# Side-chain substitutions in a minibinder for an archaeal translational repressor

The target is the cytotoxic translational repressor of a toxin-antitoxin stability system from Archaea.

Target sequence: MSEIPLTDEETRVIFAGEAAANLRSLEGSEQEQIISRLVSVLESESPPSAMVHERIGLLDIYTAGDQIRLYTRVVDEIPRGDAKYHLVYLFYIDDDHEYDRKELATYNQTAEAKLQEATSLETVQDVDAYLDTMNALDADDLRDLLD

Starting binder sequence: MTEEEERRAEEIRRKRREVKRLFKAYVKKRKEENGGKDAEEFKEERRELFLLWIELFANPNPPLEDLDRLIRKLESLI

Co-folded model of the target and the binder:
């Protein structure tokens, strides 16, 4: 019996407004480091949750270069017909190692809300509409910045 | 969600797809014109448009005029 169906797995990243603003404020070399790291995560044969450097509460932290932290929430294995999607919600980019527990609590609440959004999708059409609405980017999309 | 809100959401989705399509066409054209080389100003132009694209899409209810402005900008570059 097929316990592991033949499915495509795909990982996409979704930028929150603050993360997009963070990225825009950084130097070009830092922007390239961040995008390169995201491409690596999105293309990895490992699930995105397995590549997380550190967890704080509900947040999944990736590093880019020596000093940049990407505050995310990873939602693995969202079903879409015979395929599975993984989503990386990127909330905040920290290039100065600043930490504020109040800010992290807000991001934890957002992470919980995004988990509920992603897991509430019932049909292929719901998933496709959601990915489109949220501008979920794949590795090829991100490479357009690098090239 | 009301019918008005649903219509607006659908229009936002349509415009977002158009932005993505145009951005991809813009990148392809710039690379073809430069023989695969990136001049520094081309990189800066692409970066700024990409970041604007990301920022507008991160807003769940973006002003339609902002999307239209980006569409018109990309069309002018193609």
């Amino acid at each position: 019996m097929s316990e592991i169906p033949l499915t495509d797995e795909e990982t996409r990243v979704i930028f929150a407004g603050e993360a997009a603003a963070n990225l825009r404020s950084l130097e070009g070399s830092e922007q390239e480091q961040i995008i390169s790291r995201l491409v690596s995560v999105l293309e990895s044969e490992s699930p995105p949750s397995a590549m997380v450097h550190e967890r704080i509460g509900l947040l999944d932290i990736y590093t880019a270069g020596d000093q940049i932290r990407l505050y995310t929430r990873v939602v693995d294995e969202i079903p879409r017909g015979d395929a599975k999607y993984h989503l990386v919600y990127l909330f905040y980019i920290d290039d100065d190692h600043e930490y504020d527990r109040k800010e992290l609590a807000t991001y934890n609440q957002t992470a919980e809300a995004k988990l509920q959004e992603a897991t509430s999708l019932e049909t292929v059409q719901d998933v496709d509409a959601y990915l489109d609405t949220m501008n979920a980017l794949d590795a090829d999309d991100l490479r357009d910045l690098l090239d | 969600m009301t019918e008005e809100e649903e219509r607006r959401a659908e229009e936002i989705r349509r415009k977002r797809r158009e932005v993505k399509r145009l951005f991809k066409a813009y990148v392809k054209k710039r690379k073809e014109e430069n023989g695969g080389k990136d001049a520094e100003e081309f990189k800066e132009e692409r970066r700024e448009l990409f970041l604007l694209w990301i920022e507008l899409f991160a807003n769940p209810n973006p002003p339609l005029e902002d999307l239209d402005r980006l569409i018109r900008k990309l069309e002018s570059l193609i």

All structures and binding outcomes here are computed predictions, and none has been checked by experiment.

## L51A and E55R

The starting design is the current lead. In its second helix, Leu51 rests against target Leu23 and Arg24, while Glu55 touches target Ala20 and forms a salt bridge with Arg24. Together, L51A and E55R are expected to weaken the complex.

Ala51 hardly reaches the target, Arg55 puts a positive charge beside target Arg24, and binder Arg47 loses several contacts. Charge repulsion is a likely contributor.

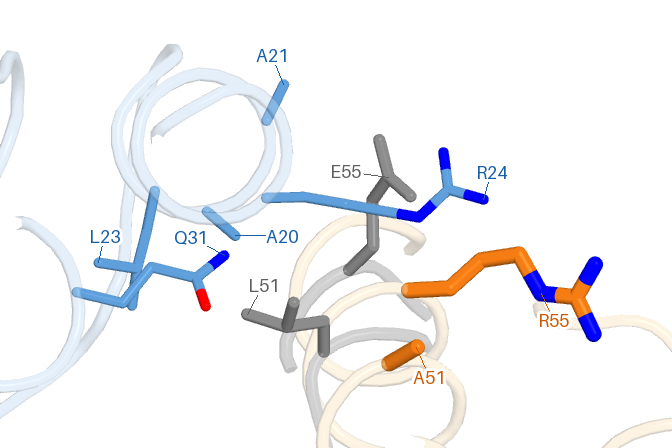
L51A and E55R near target Leu23 and Arg24, with old side chains in gray, new ones in orange and target residues in blue. In every panel, a dashed line is a polar contact in that particular model; the text goes by what most predictions agree on, which may be fewer bonds.

## L52H and E55Q

Binder Leu52 only grazes target Arg24, the salt-bridge partner of Glu55. With L52H and E55Q, the modelled complex stays about as strong as before, and the lead is kept.

His52 leans on Arg24 and Gln55 hydrogen-bonds to it, suggesting that neutral polar contacts can stand in for the charge pair.

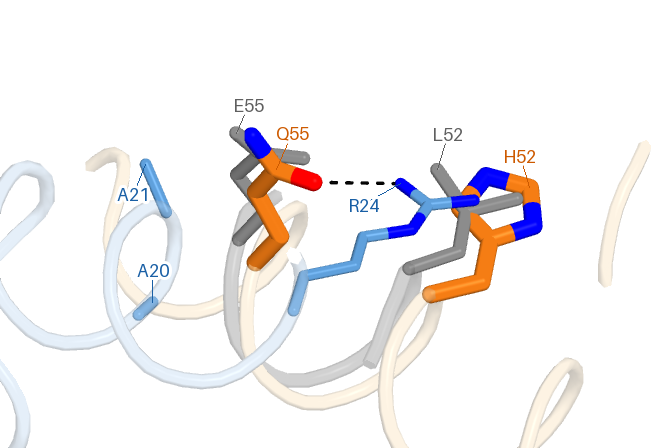
L52H and E55Q beside target Ala20, Ala21 and Arg24.

## R13S and R17Y

In the binder's first helix, Arg13 has no steady partner and Arg17 lies against target Asp132. The predicted affinity of the R13S and R17Y variant comes out about even with the current lead.

Ser13 just brushes Asp132, and Tyr17 makes no lasting contact. The original Arg17 contact seems to contribute little.

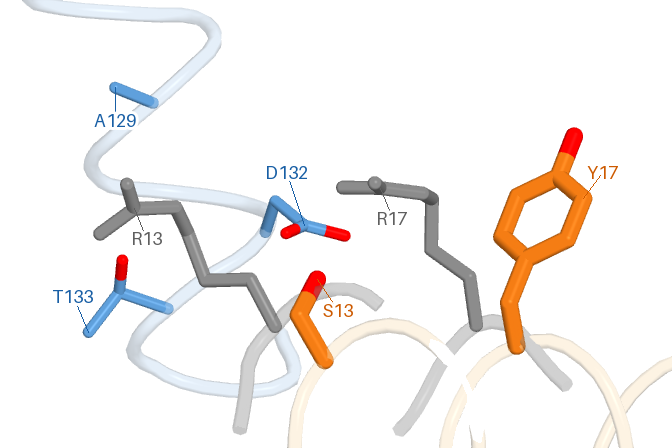
R13S and R17Y near target Ala129, Asp132 and Thr133.

## R13S and R47K

This variant pairs R13S with R47K in the second helix. Binder Arg47 hydrogen-bonds to target Gln31, forms a salt bridge with Glu32 and touches Leu145. The pair is expected to leave binding essentially unchanged.

Lys47 keeps only the Leu145 contact. New hydrogen bonds may compensate, from binder Ser13 to target Asp132 and from binder Lys24 to the backbone of target Asp140.

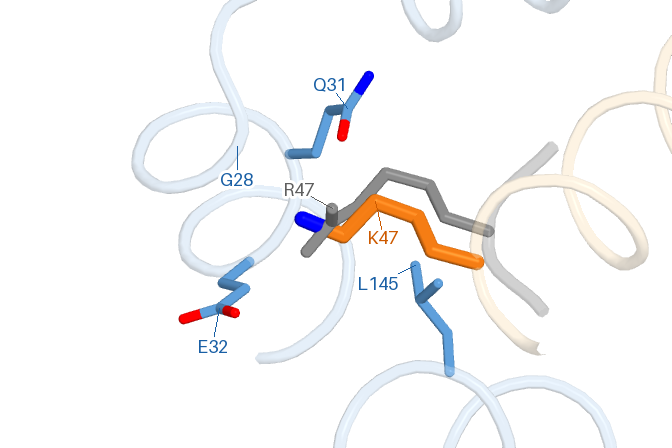
R47K among target Gln31, Glu32 and Leu145.

## R47I and F50Y

Binder Arg47 and Phe50, a helical turn apart, both touch target Leu145. Owing to R47I and F50Y, the predicted complex weakens.

Both new residues still reach Leu145, and Tyr50 adds target Leu142, but isoleucine offers nothing polar to target Gln31 or Glu32. Losing the positive charge may be the cost, though the added tyrosine hydroxyl could also suit these leucines poorly.

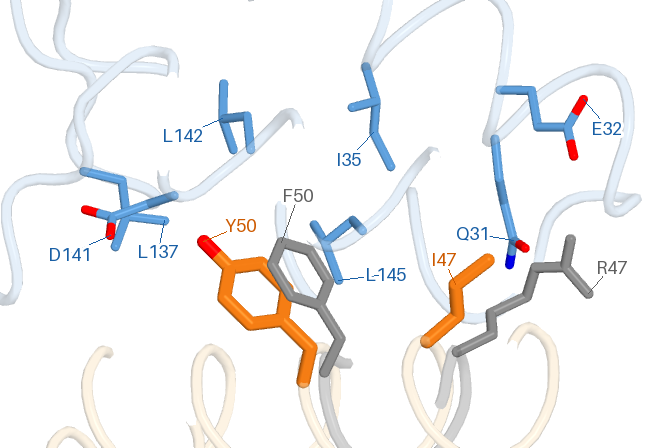
R47I and F50Y with target Gln31, Glu32, Leu142 and Leu145.

## R47E and I54F

Binder Ile54 sits in a hydrophobic patch formed by target Phe15, Ala20 and Leu137, while Arg47 pairs with target Glu32. With R47E and I54F, predicted affinity falls far behind the current lead.

The binder cannot be placed reliably, so there are no new contacts to read. Repulsion between Glu47 and target Glu32 is plausible, but its effect cannot be separated from that of Phe54.

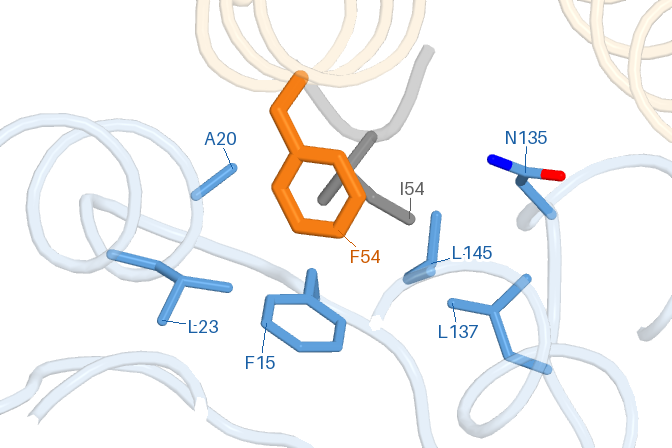
I54F near target Phe15, Ala20 and Leu137.

## K31E and R46K

Binder Lys31, in the first helix, touches target Asp147. So does Arg46, in the second, which also hydrogen-bonds to the backbone of target Asp144 and Asp147. K31E and R46K are expected to leave the complex about as stable as before.

Glu31 has no steady partner, while Lys46 preserves the backbone bonds. Lysine appears to be an adequate donor here, and the Lys31 contact looks dispensable.

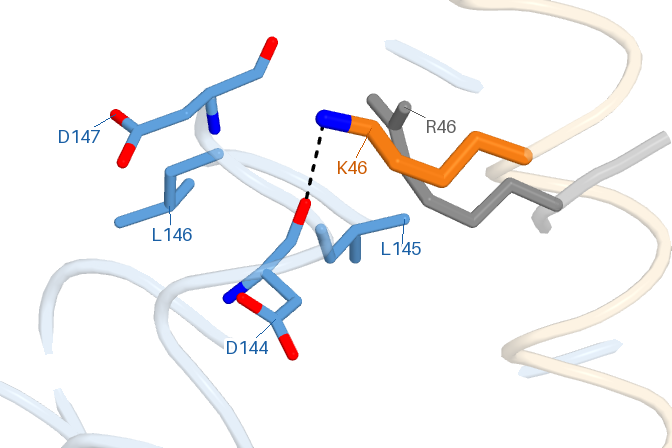
R46K alongside target residues Asp144 through Asp147.

## K31L and R47P

These substitutions replace binder Lys31, next to target Asp147, and binder Arg47, which spans target Gln31, Glu32 and Leu145. Owing to K31L and R47P, the modelled complex weakens sharply.

No dependable binding geometry emerges. Proline is the likelier cause, since it removes the charge and lacks the backbone hydrogen that a helix needs for its internal bonding.

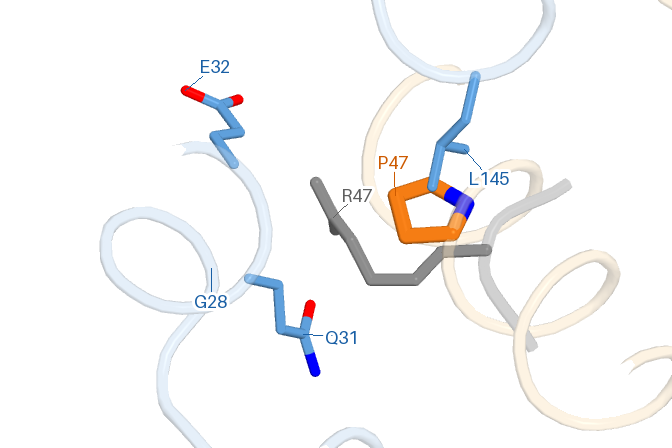
R47P with target Gln31, Glu32 and Leu145.

## L51I and L52F

Binder Leu51 contacts target Leu23 and Arg24, with Leu52 at the fringe. The predicted affinity of the L51I and L52F variant roughly matches the current lead.

Ile51 keeps both partners and adds target Gln31, while Phe52 makes no steady contact. Swapping one branched hydrocarbon for another seems to preserve the fit, despite some reshuffling nearby.

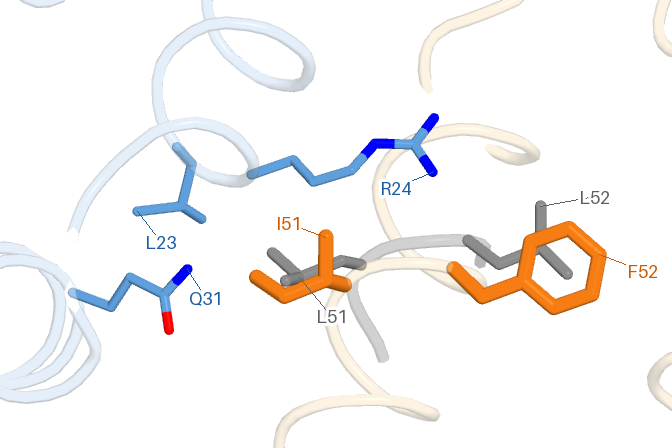
L51I and L52F beside target Leu23, Arg24 and Gln31.

## R47Q and L51R

Binder Arg47 faces the target's acidic Glu32, and Leu51 faces its basic Arg24. R47Q with L51R is expected to weaken binding.

The resulting arrangement is too uncertain to assign contacts. Either substitution could hurt, as one removes a charge attraction and the other may introduce a repulsion.

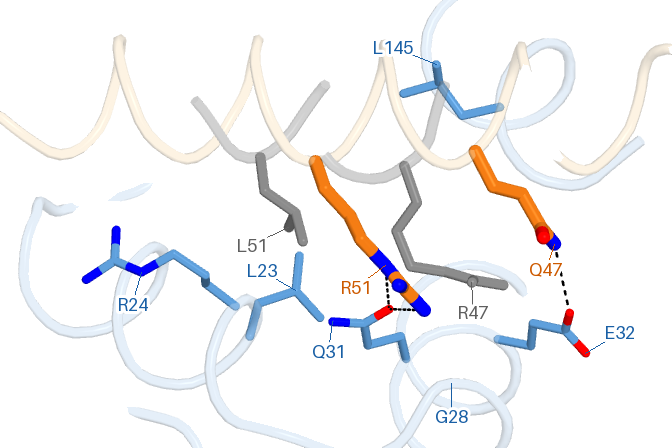
R47Q and L51R near target Leu23, Arg24, Gln31 and Glu32.

## D38S and A58R

Binder Asp38, in the loop between the helices, skims target Asp147. Ala58, in the second helix, lightly touches target Phe15, Ala16, Gly17 and Ala20. With D38S and A58R, the computed complex holds about as well as before.

Ser38 stays peripheral, and Arg58 only brushes target Gly17, Glu18 and Ala21. Binder Glu55 loses its salt bridge, another hint that this bond is optional.

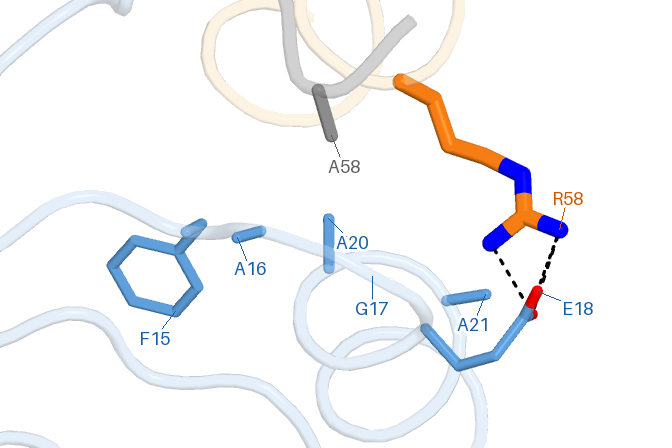
A58R near target Phe15, Gly17, Glu18 and Ala21.

## I54Y and E55L

Binder Ile54 contacts target Phe15, Ala20 and Leu137, and Glu55 pairs with target Arg24. Set against the current lead, the I54Y and E55L variant comes out about even in predicted affinity.

Tyr54 retains Phe15 and Leu137 and hydrogen-bonds to the backbone of target Phe15 and Asn135. Leu55 covers target Ala20 and Ala21. These gains may offset the missing salt bridge and contacts lost by binder Arg47 and Trp53.

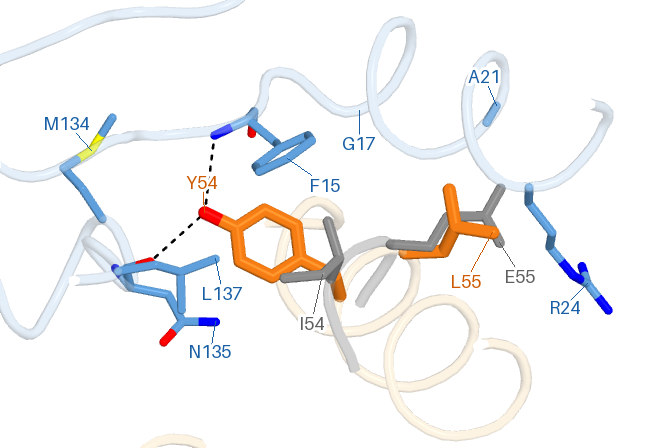
I54Y and E55L with target Phe15, Ala21, Asn135 and Leu137.

## K20L and I54W

Binder Lys20, in the first helix, forms a salt bridge with target Asp141, while Ile54 occupies the hydrophobic patch. Owing to K20L and I54W, the predicted complex becomes much weaker.

The binder has no trustworthy placement. Tryptophan may be too bulky for a site that accepts tyrosine, the lost salt bridge may matter, or both.

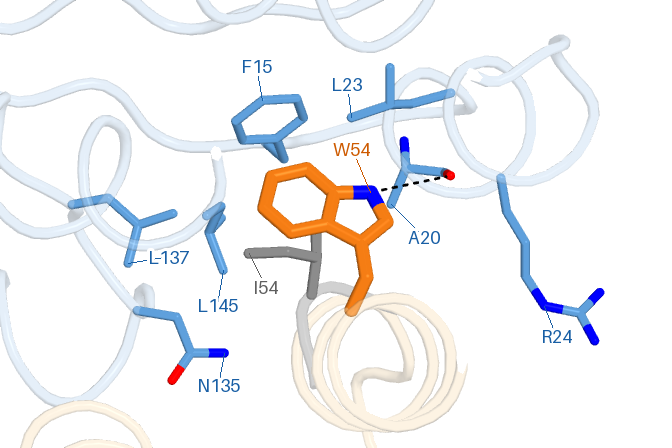
I54W among target Phe15, Ala20 and Leu137.

## R46K and L51S

Binder Arg46 bonds to the target backbone at Asp144 and Asp147, and Leu51 lies against target Leu23 and Arg24. R46K and L51S are expected to make little difference to binding, so the starting design remains the lead.

Lys46 bonds to the backbone of target Asp144 and Leu145, and Ser51 still touches Arg24. A small residue thus seems acceptable at position 51, which points toward E55R as the larger problem in the first variant.

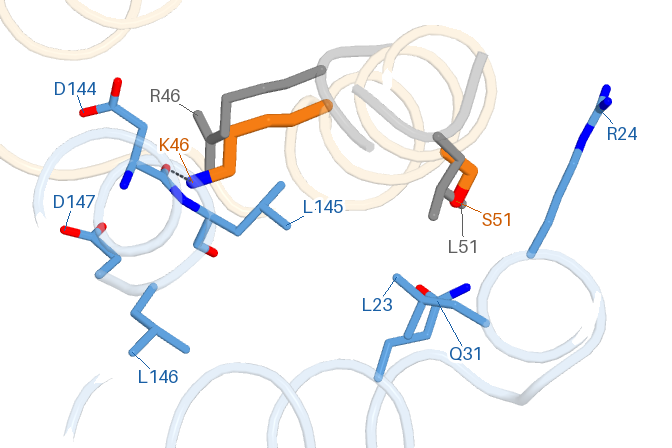
R46K and L51S with target Arg24, Asp144 and Leu145.

## V27D and F57G

Binder Val27, in the first helix, touches target Asp144, and Phe57, in the second, rests on target Asn135. The predicted affinity of the V27D and F57G variant comes out far ahead, and it becomes the current lead.

The local contacts do not explain this: Asp27 sits near the like-charged Asp144, and Gly57 scarcely reaches target Met134 and Asn135. Elsewhere, however, binder Arg13 now settles against target Ala129 and Asp132 and hydrogen-bonds to Thr133. Removing the phenyl ring may let this end of the binder sit closer, though neither substitution is tested alone.

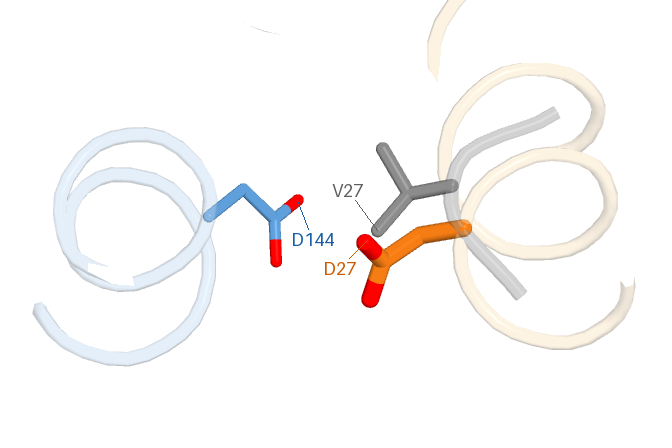
V27D next to target Asp144.

## R13H and D27H

In the new lead, binder Arg13 contacts target Ala129, Asp132 and Thr133, while Asp27 neighbors target Asp144. R13H and D27H are expected to leave binding about the same, and neither is carried forward.

His13 touches only Thr133, whereas His27 hydrogen-bonds to Asp144 and the backbone of target Asp147. A loss at one site may balance a gain at the other.

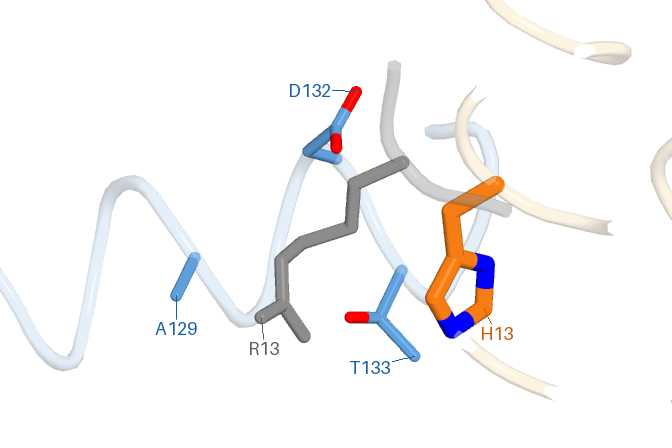
R13H beside target Ala129, Asp132 and Thr133.

## R16K and D38M

Binder Arg16, in the first helix, hydrogen-bonds to the backbone of target Thr133 and touches Asn135. Loop residue Asp38 only grazes target Asp147. Owing to R16K and D38M, the modelled complex strengthens, and this variant takes the lead.

Lys16 keeps the backbone bond, and Met38 remains marginal. Binder Arg47 gains a backbone hydrogen bond to target Gly28, while binder Arg13 and Lys31 lose polar contacts. Removing a negative charge near the target's acidic end may help, but the contacts give no clear answer.

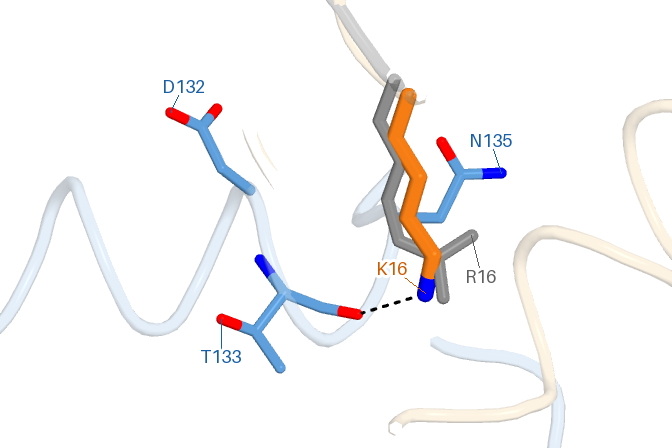
R16K near target Asp132, Thr133 and Asn135.

## The design with R16K, V27D, D38M and F57G

The best design overall carries these four substitutions. It has a confidently modelled interface and is predicted to bind far better than the start.

Final binder sequence: MTEEEERRAEEIRRKKREVKRLFKAYDKKRKEENGGKMAEEFKEERRELFLLWIELGANPNPPLEDLDRLIRKLESLI

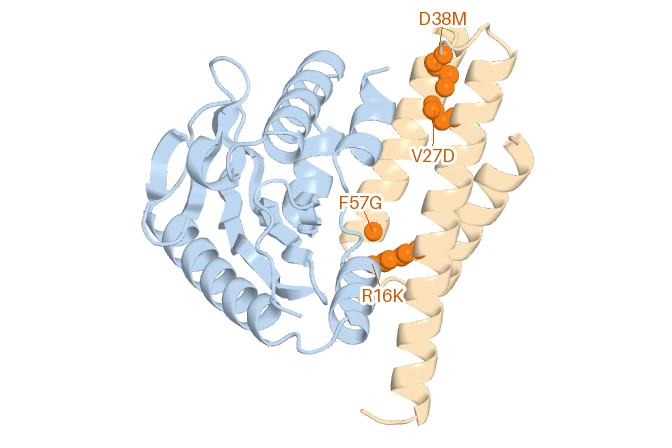
The whole final complex, with the target in pale blue, the binder in pale orange and side chains that differ from the start as orange spheres.

## What this target wants from a binder

The predictions favor a positively charged first helix facing the target's acidic residues. Binder Lys20 and Lys24 pair with target Asp141, and Lys24 also with Asp144. Binder Arg13 and Arg17 gather around target Asp132, although both tolerate replacement. Lysine or arginine at binder positions 16 and 46 supplies hydrogen bonds to the target backbone.

On the second helix, they favor a hydrophobic core in which binder Phe50, Trp53 and Ile54 cover target Phe15, Ile35, Leu137, Leu142 and Leu145. Tyrosine also fits at position 54. Position 47 appears to need arginine or lysine, since every variant with another residue there falls behind, though always alongside a second substitution. Positions 51 and 55 accept both polar and nonpolar side chains.

The predicted gains come from Gly57 together with Asp27, and Lys16 together with Met38. With the same caution about paired changes, the predictions argue against placing arginine opposite target Arg24, putting an acid or proline at binder position 47, and combining tryptophan at position 54 with the loss of Lys20.